# Recognition of a DUF4364 domain-containing protein by a helical minibinder

The binder covers a largely helical surface of its target, a DUF4364 domain-containing protein from Eubacteriales. Phenylalanine, leucine and valine side chains form a hydrophobic patch there, bordered by glutamates and a short loop bearing serine and threonine.

Target sequence: MTELFNTPFETSLRVLLTLRVFGEDMTLDKIAAADFITIYARDFGIAAYNLNGNNGFSFSEATSKRTLVGKALKQLVLNRLVTATQNRSGFTYEITAQGAQVCDELTSDYTEEYIALSQTVYKYLHGKSEIVILSEINKKAICGKEE

Starting binder, 94 residues: SSEVQKLLSILFRAFDAAISLYRKLKKKKDDDDDDDEEFMEAYKEIKEMLEDLTESIEKLAEKDDDDDEDEIKDLMKQAKVLGKKIKELEKMLN

Structure prediction before any mutation:
């Protein structure tokens, strides 16, 4: 079974957790990539399992999740859980104190698992450029789709 | 506003709890399909409530209107009903 909450709200939770773990300004594309790698960590070879038990992801799913990340960030900024900063190349996003407090109040096994996987993803992505990270996502999506 | 952030905190905790319970269901050996069907129906109801509340909060945040006190109180009531439904969902696993 796939996850039942395929909505911006579910994505909002994961985006907030990603920003909490990474603790830095991030572009939309980097946030989306980090979240995808966290969910599909086994498919990327960095964990023993995928968070939601999915059988990998498709190109269509990767595209849809990026759109959901964009909608989630809009909502999180409007509600002051995330701050957007305009740069020459677009926007970057950083968690606020209130957003961090929301994350720290979450105590379920799901949140604990997501955070643990996200921390591993943070180390995996350390020192990689955004272009390299996005290329890795696209390669996985394209290979799956060609079947 | 501060009240909208409290609503969002309640919703995030409700979603976090609901997902955790769903994952517990998926880990169980399937001994009774009727229990799984009842659980999934209740879970889908919780999903619909979360979606409706999230949409209402989004519209509220875009308005940023002081006249929204009654709407916020109504949304807080709905969030509390959601919490009760989460507890009912938890009982289905016990």

The binder's first helix lays Phe12 and Phe15 against target Phe9 and Leu13, while its Asp16 hydrogen-bonds to the target loop at Thr107 and Ser108. The second helix runs alongside, touching target residues that include Phe5, Phe9 and Gln75.

All structures and binding outcomes here are computed predictions, not measurements. Every mutation is in the binder, and each variant is compared with its parent, the best design up to that point.

## Phe12Ile + Ser20Thr

This pair is predicted to weaken the interaction greatly. In the parent's first helix, Phe12 nestles among target Phe9, Ser12, Leu13 and Val102, whereas Ser20 only grazes target Ser108 and Asp109. The variant cannot be placed reliably on the target. A smaller, β-branched isoleucine may fill the ring's site poorly, although Ser20Thr could contribute.

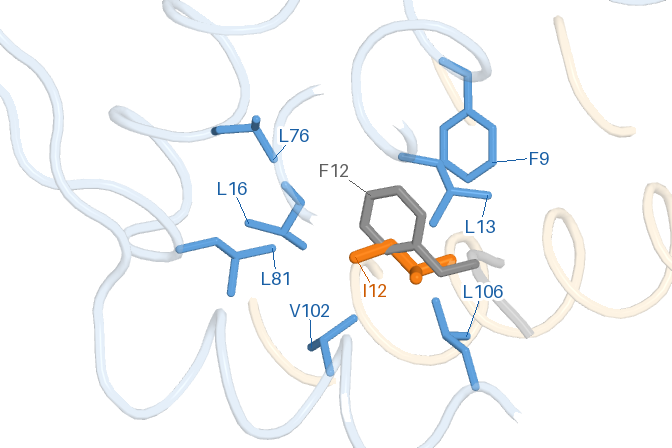
Phe12Ile laid onto the parent's pose near target Phe9, Leu13 and Val102, with the old side chain gray, the new one orange and target residues blue. Here and below, any dashes link polar atoms that lie close in one sampled model; a bond that most other predictions lack is treated as absent in the text.

## Asp16Asn + Ile19Leu

For this variant, the modelled interface binds far worse. The parent's Asp16 hydrogen-bonds to the backbone of target Thr107 and Ser108 and to the side chains of target Ser108 and Thr111. One turn along, its Ile19 rests on target Phe5 and Tyr110. No dependable complex emerges, but asparagine removes a charge and replaces an acceptor oxygen with a donor, plausibly a poor match for a loop rich in donors.

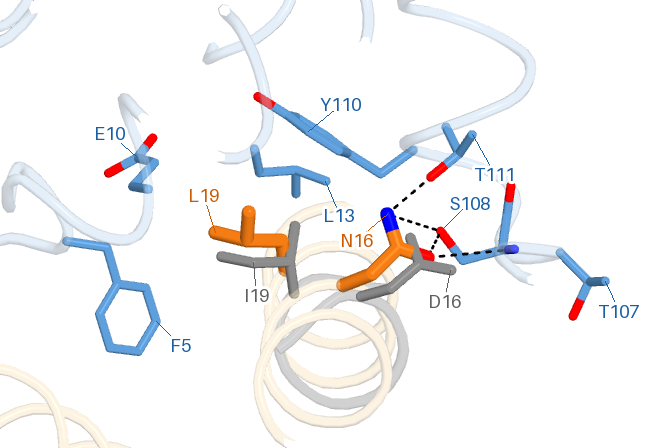
Asp16Asn + Ile19Leu with target Phe5, Thr107, Ser108, Tyr110 and Thr111.

## Lys47Met + Leu50Lys + Glu58Ala

With these second-helix mutations, predicted binding is sharply reduced. Position 47 leaves target Phe5, Lys50 presses on the target Phe9 that leucine only brushed, and position 58 trades target Gln75 for Leu78. The whole binder shifts, parting its Leu11 from target Phe9 and its Phe15 from target Leu13. A charge beside the hydrophobic patch may be what unsettles it.

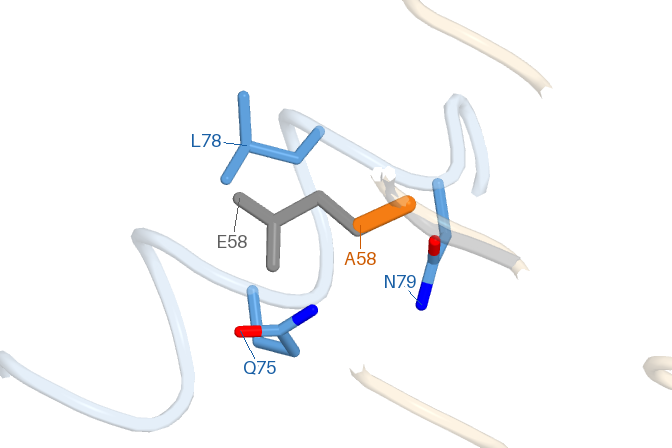
Glu58Ala near target Gln75, Leu78 and Asn79, with the parent laid onto the new pose.

## Phe12Ile + Lys27Asn + Leu50Trp

This binder is expected to hold the target much more loosely. In the parent, Lys27 and Leu50 scarcely reach target Glu113 and Phe9, respectively, while Phe12 is extensively engaged. Again no reliable arrangement is found. Suspicion falls on the recurring Phe12Ile, though a bulky tryptophan could cause trouble of its own.

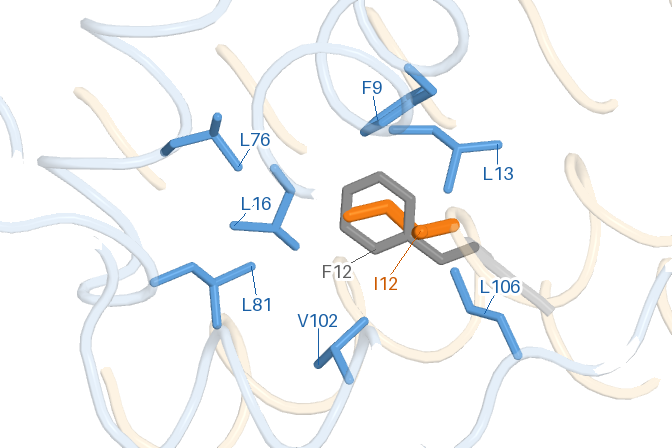
Phe12Ile among target Phe9, Leu13, Leu81 and Val102.

## Arg13His + Tyr43Ile + Lys47Met

These mutations appear to impair binding in the prediction. His13 still touches target Glu105 and Leu106, but this shorter, mostly neutral side chain lacks arginine's salt bridge to the glutamate. Ile43 gives up the tyrosine's packing on target Leu4 and Phe5, and position 47 also leaves that phenylalanine. Binder Asp16 loses its bond to the target Thr107 backbone, so both polar and nonpolar losses may count.

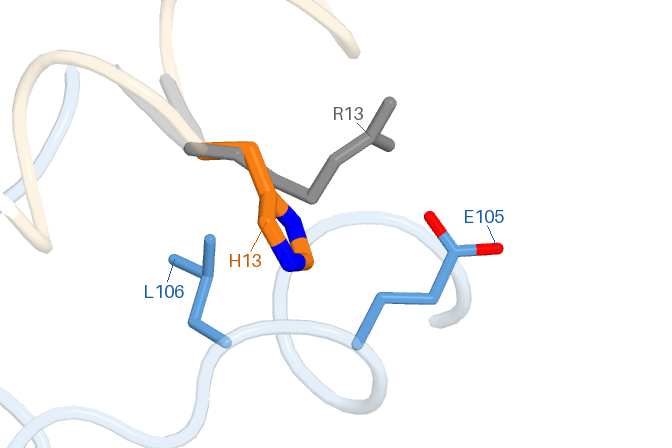
Arg13His beside target Glu105 and Leu106.

## Leu11Glu + Phe12Leu + Phe15Leu

The predicted effect of this set is a weaker interaction. Leu15 keeps the ring's partners, but Leu12 retains only target Phe9 and Val102, losing target Ser12 and Leu13. Glu11 puts a charged side chain against target Phe9 in place of a hydrocarbon. A new salt bridge from binder Lys27 to target Glu113 seemingly cannot repay the poorer hydrophobic fit.

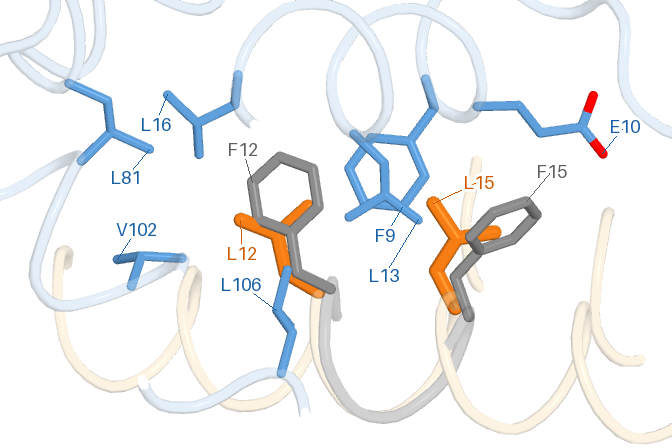
Phe12Leu + Phe15Leu with target Phe9, Glu10, Leu13 and Val102.

## Phe12Tyr + Phe15Val + Glu51Asn

For this variant, the modelled interface binds better, and it becomes the parent. Tyr12 keeps the phenylalanine's partners and adds target Leu81. Val15 stays on target Phe9 and Leu13 but releases target Glu10, which binder Ile19 now meets. Position 51 leaves target Thr7, and binder Gln5 moves its hydrogen bond from the backbone of target Asn79 to that of Gln98. A longer aromatic beside a smaller neighbor may fit the patch more snugly, though no single mutation can take the credit.

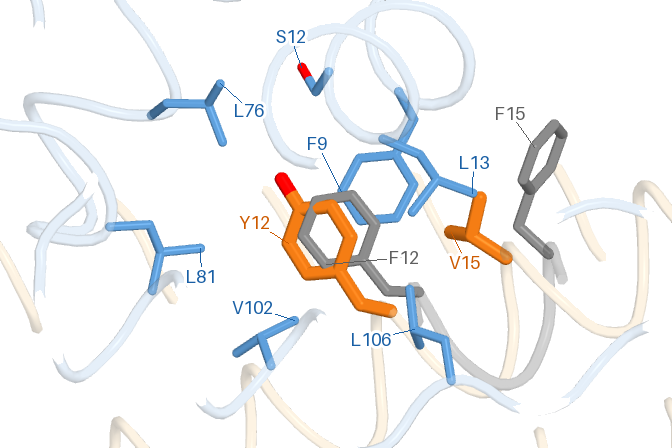
Phe12Tyr + Phe15Val with target Phe9, Ser12, Leu13, Leu81 and Val102.

## Gln5Lys + Ser9Pro + Tyr12Phe

With these changes applied, computed binding falls steeply. Lys5 forfeits the hydrogen bond to the target Gln98 backbone and sits near the like charge of target Arg80. Pro9 touches target Val102 but loses serine's bond to target Glu105, and proline tends to distort helices. Phe12 exchanges target Phe9 for Leu76 yet remains well surrounded, making the other two mutations the likelier causes.

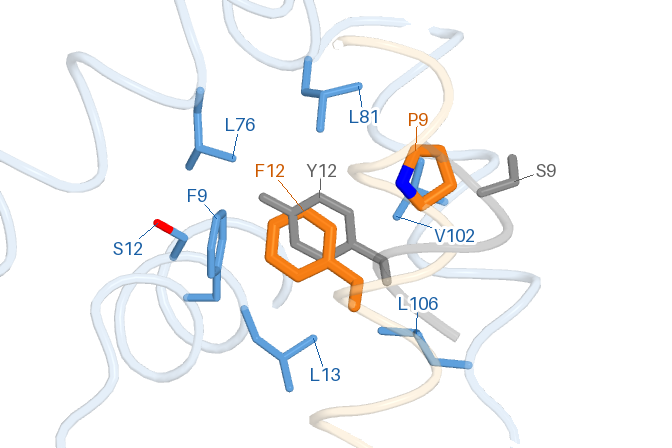
Tyr12Phe + Ser9Pro near target Leu13, Leu76, Leu81 and Val102.

## Thr54Ala + Asp64Gly

This binder is predicted to hold the target more tightly, and both mutations pass into the parent. Ala54, in the second helix, lies against target Phe9 as threonine did. Gly64, in a loop, gives up a salt bridge to target Arg80. The contacts do not explain the gain; alanine's preference for helices or glycine's freedom in a loop might.

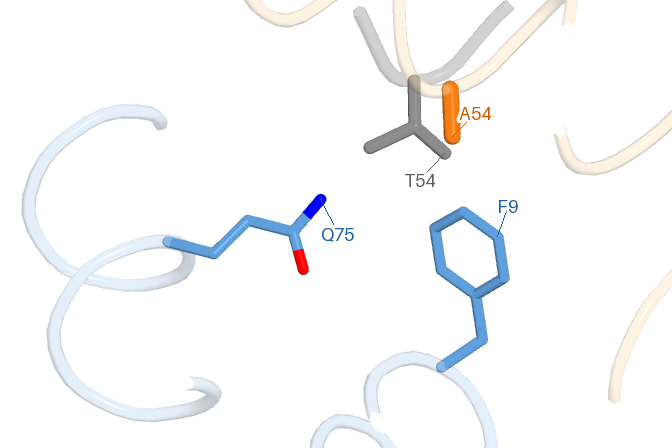
Thr54Ala beside target Phe9 and Gln75.

## Tyr22His + Gln78Asp + Leu93Met

In the prediction, this trio impairs binding. His22 preserves the first helix's contact with target Leu4, but binder Tyr43 slips off target Phe5. Positions 78 and 93, in the third helix, have no lasting contact before or after. Looser packing at the interface edge or aspartate's low helix propensity could be responsible.

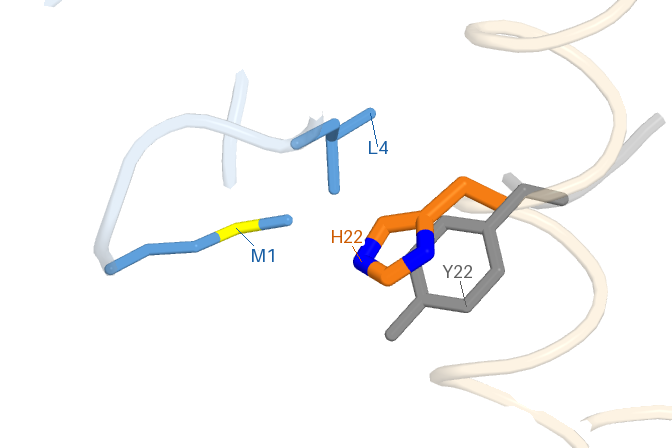
Tyr22His near target Met1 and Leu4.

## Tyr22Leu + Lys47Arg

This pair leaves the predicted interaction about as it was, and the parent stays. Position 22 moves from target Leu4 to Phe5, while Arg47 leaves that ring and merely skims target Thr7 and Phe9. Binder Ile19 and Tyr43 also lose target Phe5, but binder Arg23 gains it and binder Leu50 settles on target Phe9. The exchanges seem to cancel.

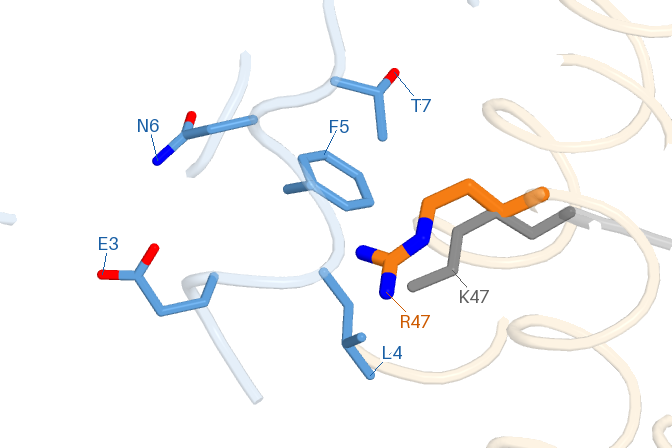
Lys47Arg alongside target Leu4, Phe5 and Thr7.

## Leu8Tyr + Asp16Asn + Ile57Val

Here the modelled interface binds far worse. Tyr8 adds a hydrogen bond to target Asn79, and Val57 reaches target Phe9. Asn16 still bonds to the side chains of target Ser108 and Thr111, but no longer to the loop's backbone, suggesting that the carboxylate secures that grip. Other losses, including binder Tyr12's contact with target Leu81, may add to the cost.

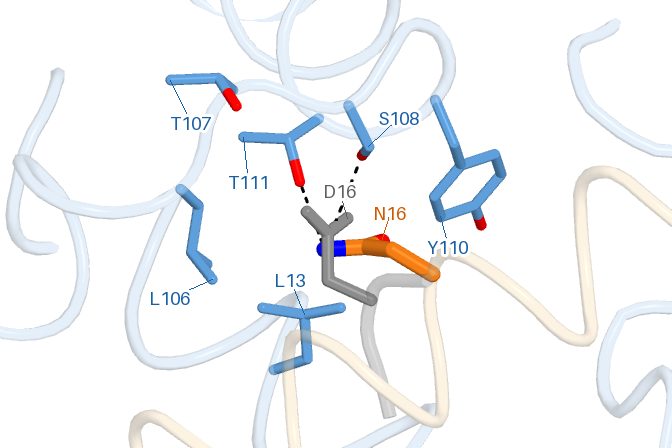
Asp16Asn with target Thr107, Ser108 and Thr111.

## Ile19Phe + Lys47Met + Ala54Thr

With these mutations, expected binding is reduced. Phe19 keeps isoleucine's partners and adds target Leu13, Met47 turns from target Phe5 to Glu10, and the restored Thr54 stays on target Phe9. Binder Tyr12 gains a hydrogen bond to target Ser12, while binder Tyr22 replaces Tyr43 on target Phe5. The contacts offer no clear cause, though the larger ring may crowd its site, and Thr54 undoes half of an earlier favorable pair.

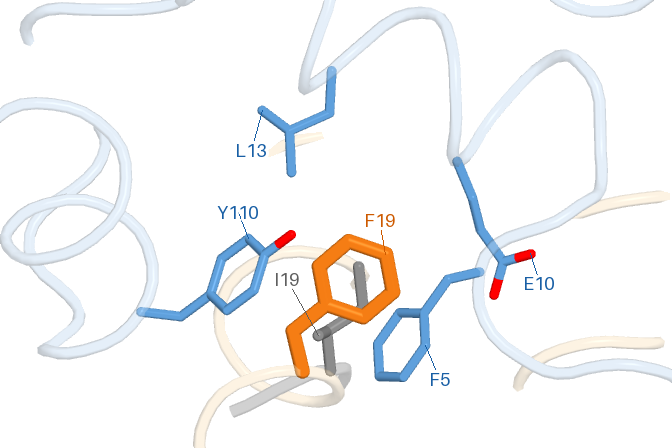
Ile19Phe among target Phe5, Glu10, Leu13 and Tyr110.

## Leu8Phe + Lys27Gln

This binder is computed to hold the target more loosely. Leu8, early in the first helix, spans target Asn79 and Leu81, whereas Phe8 meets only the asparagine. Gln27 drops a faint contact with target Glu113. Binder Glu58 and Glu62 both leave target Leu78, although the former bonds to target Gln75. A rigid ring at position 8 may seat this end of the binder less well.

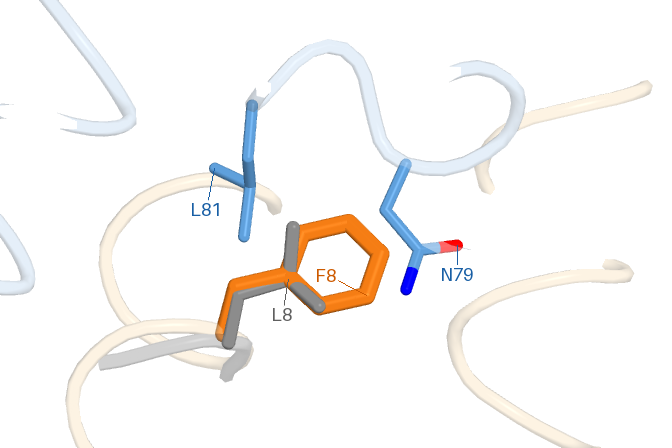
Leu8Phe beside target Asn79 and Leu81.

## Glu58Met + Asp65Glu

These changes appear to have little effect on predicted binding and are not kept. Met58 retains target Leu78 and adds target Gln75, while loop position 65, previously unengaged, just reaches target Arg80. Both probably lie on the rim, where a little extra contact is worth little.

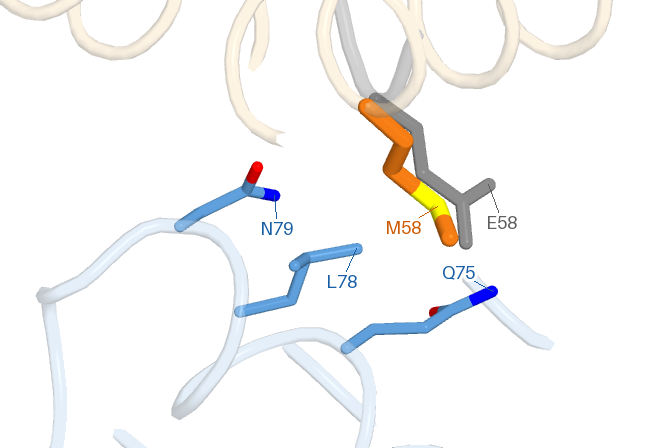
Glu58Met with target Gln75, Leu78 and Asn79.

## Asp16Asn + Lys47Gln + Ile57Leu

This combination is predicted to weaken the interaction greatly. Asn16 keeps a hydrogen bond to target Thr111 but loses those to target Thr107 and Ser108. Gln47 leaves target Phe5, and binder Leu8 and Tyr12 part from target Leu81. Gains such as Leu57 touching target Phe9 do not compensate. Every variant containing Asp16Asn fares far worse, which implicates it strongly, although it is never tested alone.

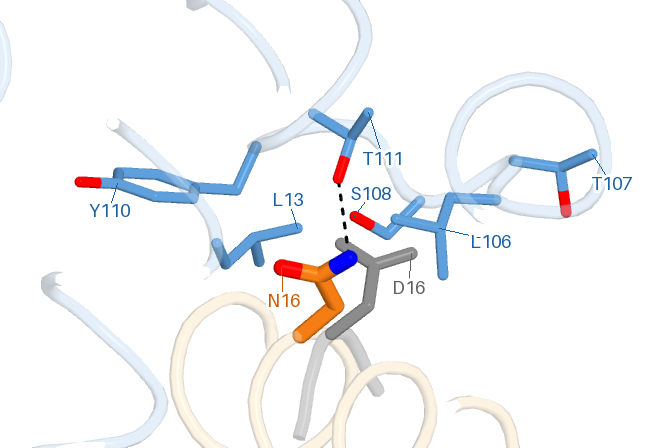
Asp16Asn beside target Leu106, Thr107, Ser108 and Thr111.

## The resulting design

The best design carries Phe12Tyr + Phe15Val + Glu51Asn + Thr54Ala + Asp64Gly. It is predicted to bind far better than the starting binder, through a confidently modelled interface.

Final sequence: SSEVQKLLSILYRAVDAAISLYRKLKKKKDDDDDDDEEFMEAYKEIKEMLNDLAESIEKLAEKGDDDDEDEIKDLMKQAKVLGKKIKELEKMLN

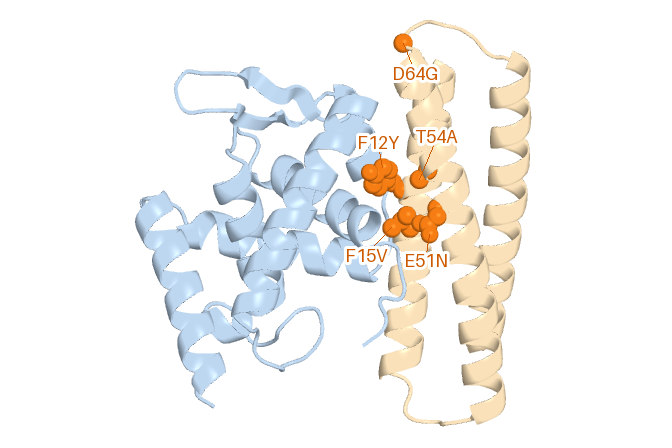
The whole final complex, with the target pale blue, the binder pale orange and side chains that differ from the start as orange spheres.

## What this target wants from a binder

The predictions favor two anchors on the first helix, both inferred from mutations made in groups. One is an aromatic ring at position 12, tyrosine in the best design, set against target Ser12, Leu13, Leu81 and Val102. The other is aspartate at position 16, hydrogen-bonded to the backbone of target Thr107 and Ser108 and the hydroxyls of target Ser108 and Thr111.

Around them, the favored binder uses modest aliphatic side chains: Leu8 on target Asn79 and Leu81, Val15 and Ala54 on target Phe9, and Ile19 on target Phe5 and Tyr110. Polar contacts line the border, with binder Gln5 on the target Gln98 backbone, binder Ser9 and Arg13 on target Glu105, and binder Arg23 on target Glu113. Binder positions 22, 47, 58 and 65 tolerate at least some substitutions.

The predictions disfavor variants with an aliphatic residue at 12, asparagine at 16, bulky rings at 8 or 19, or proline in the first helix. The same holds for those that break the salt bridge to target Glu105 or put charges at 11 or 50 against target Phe9. Added contacts alone do not promise tighter predicted binding, and preserving the two anchors appears to matter more.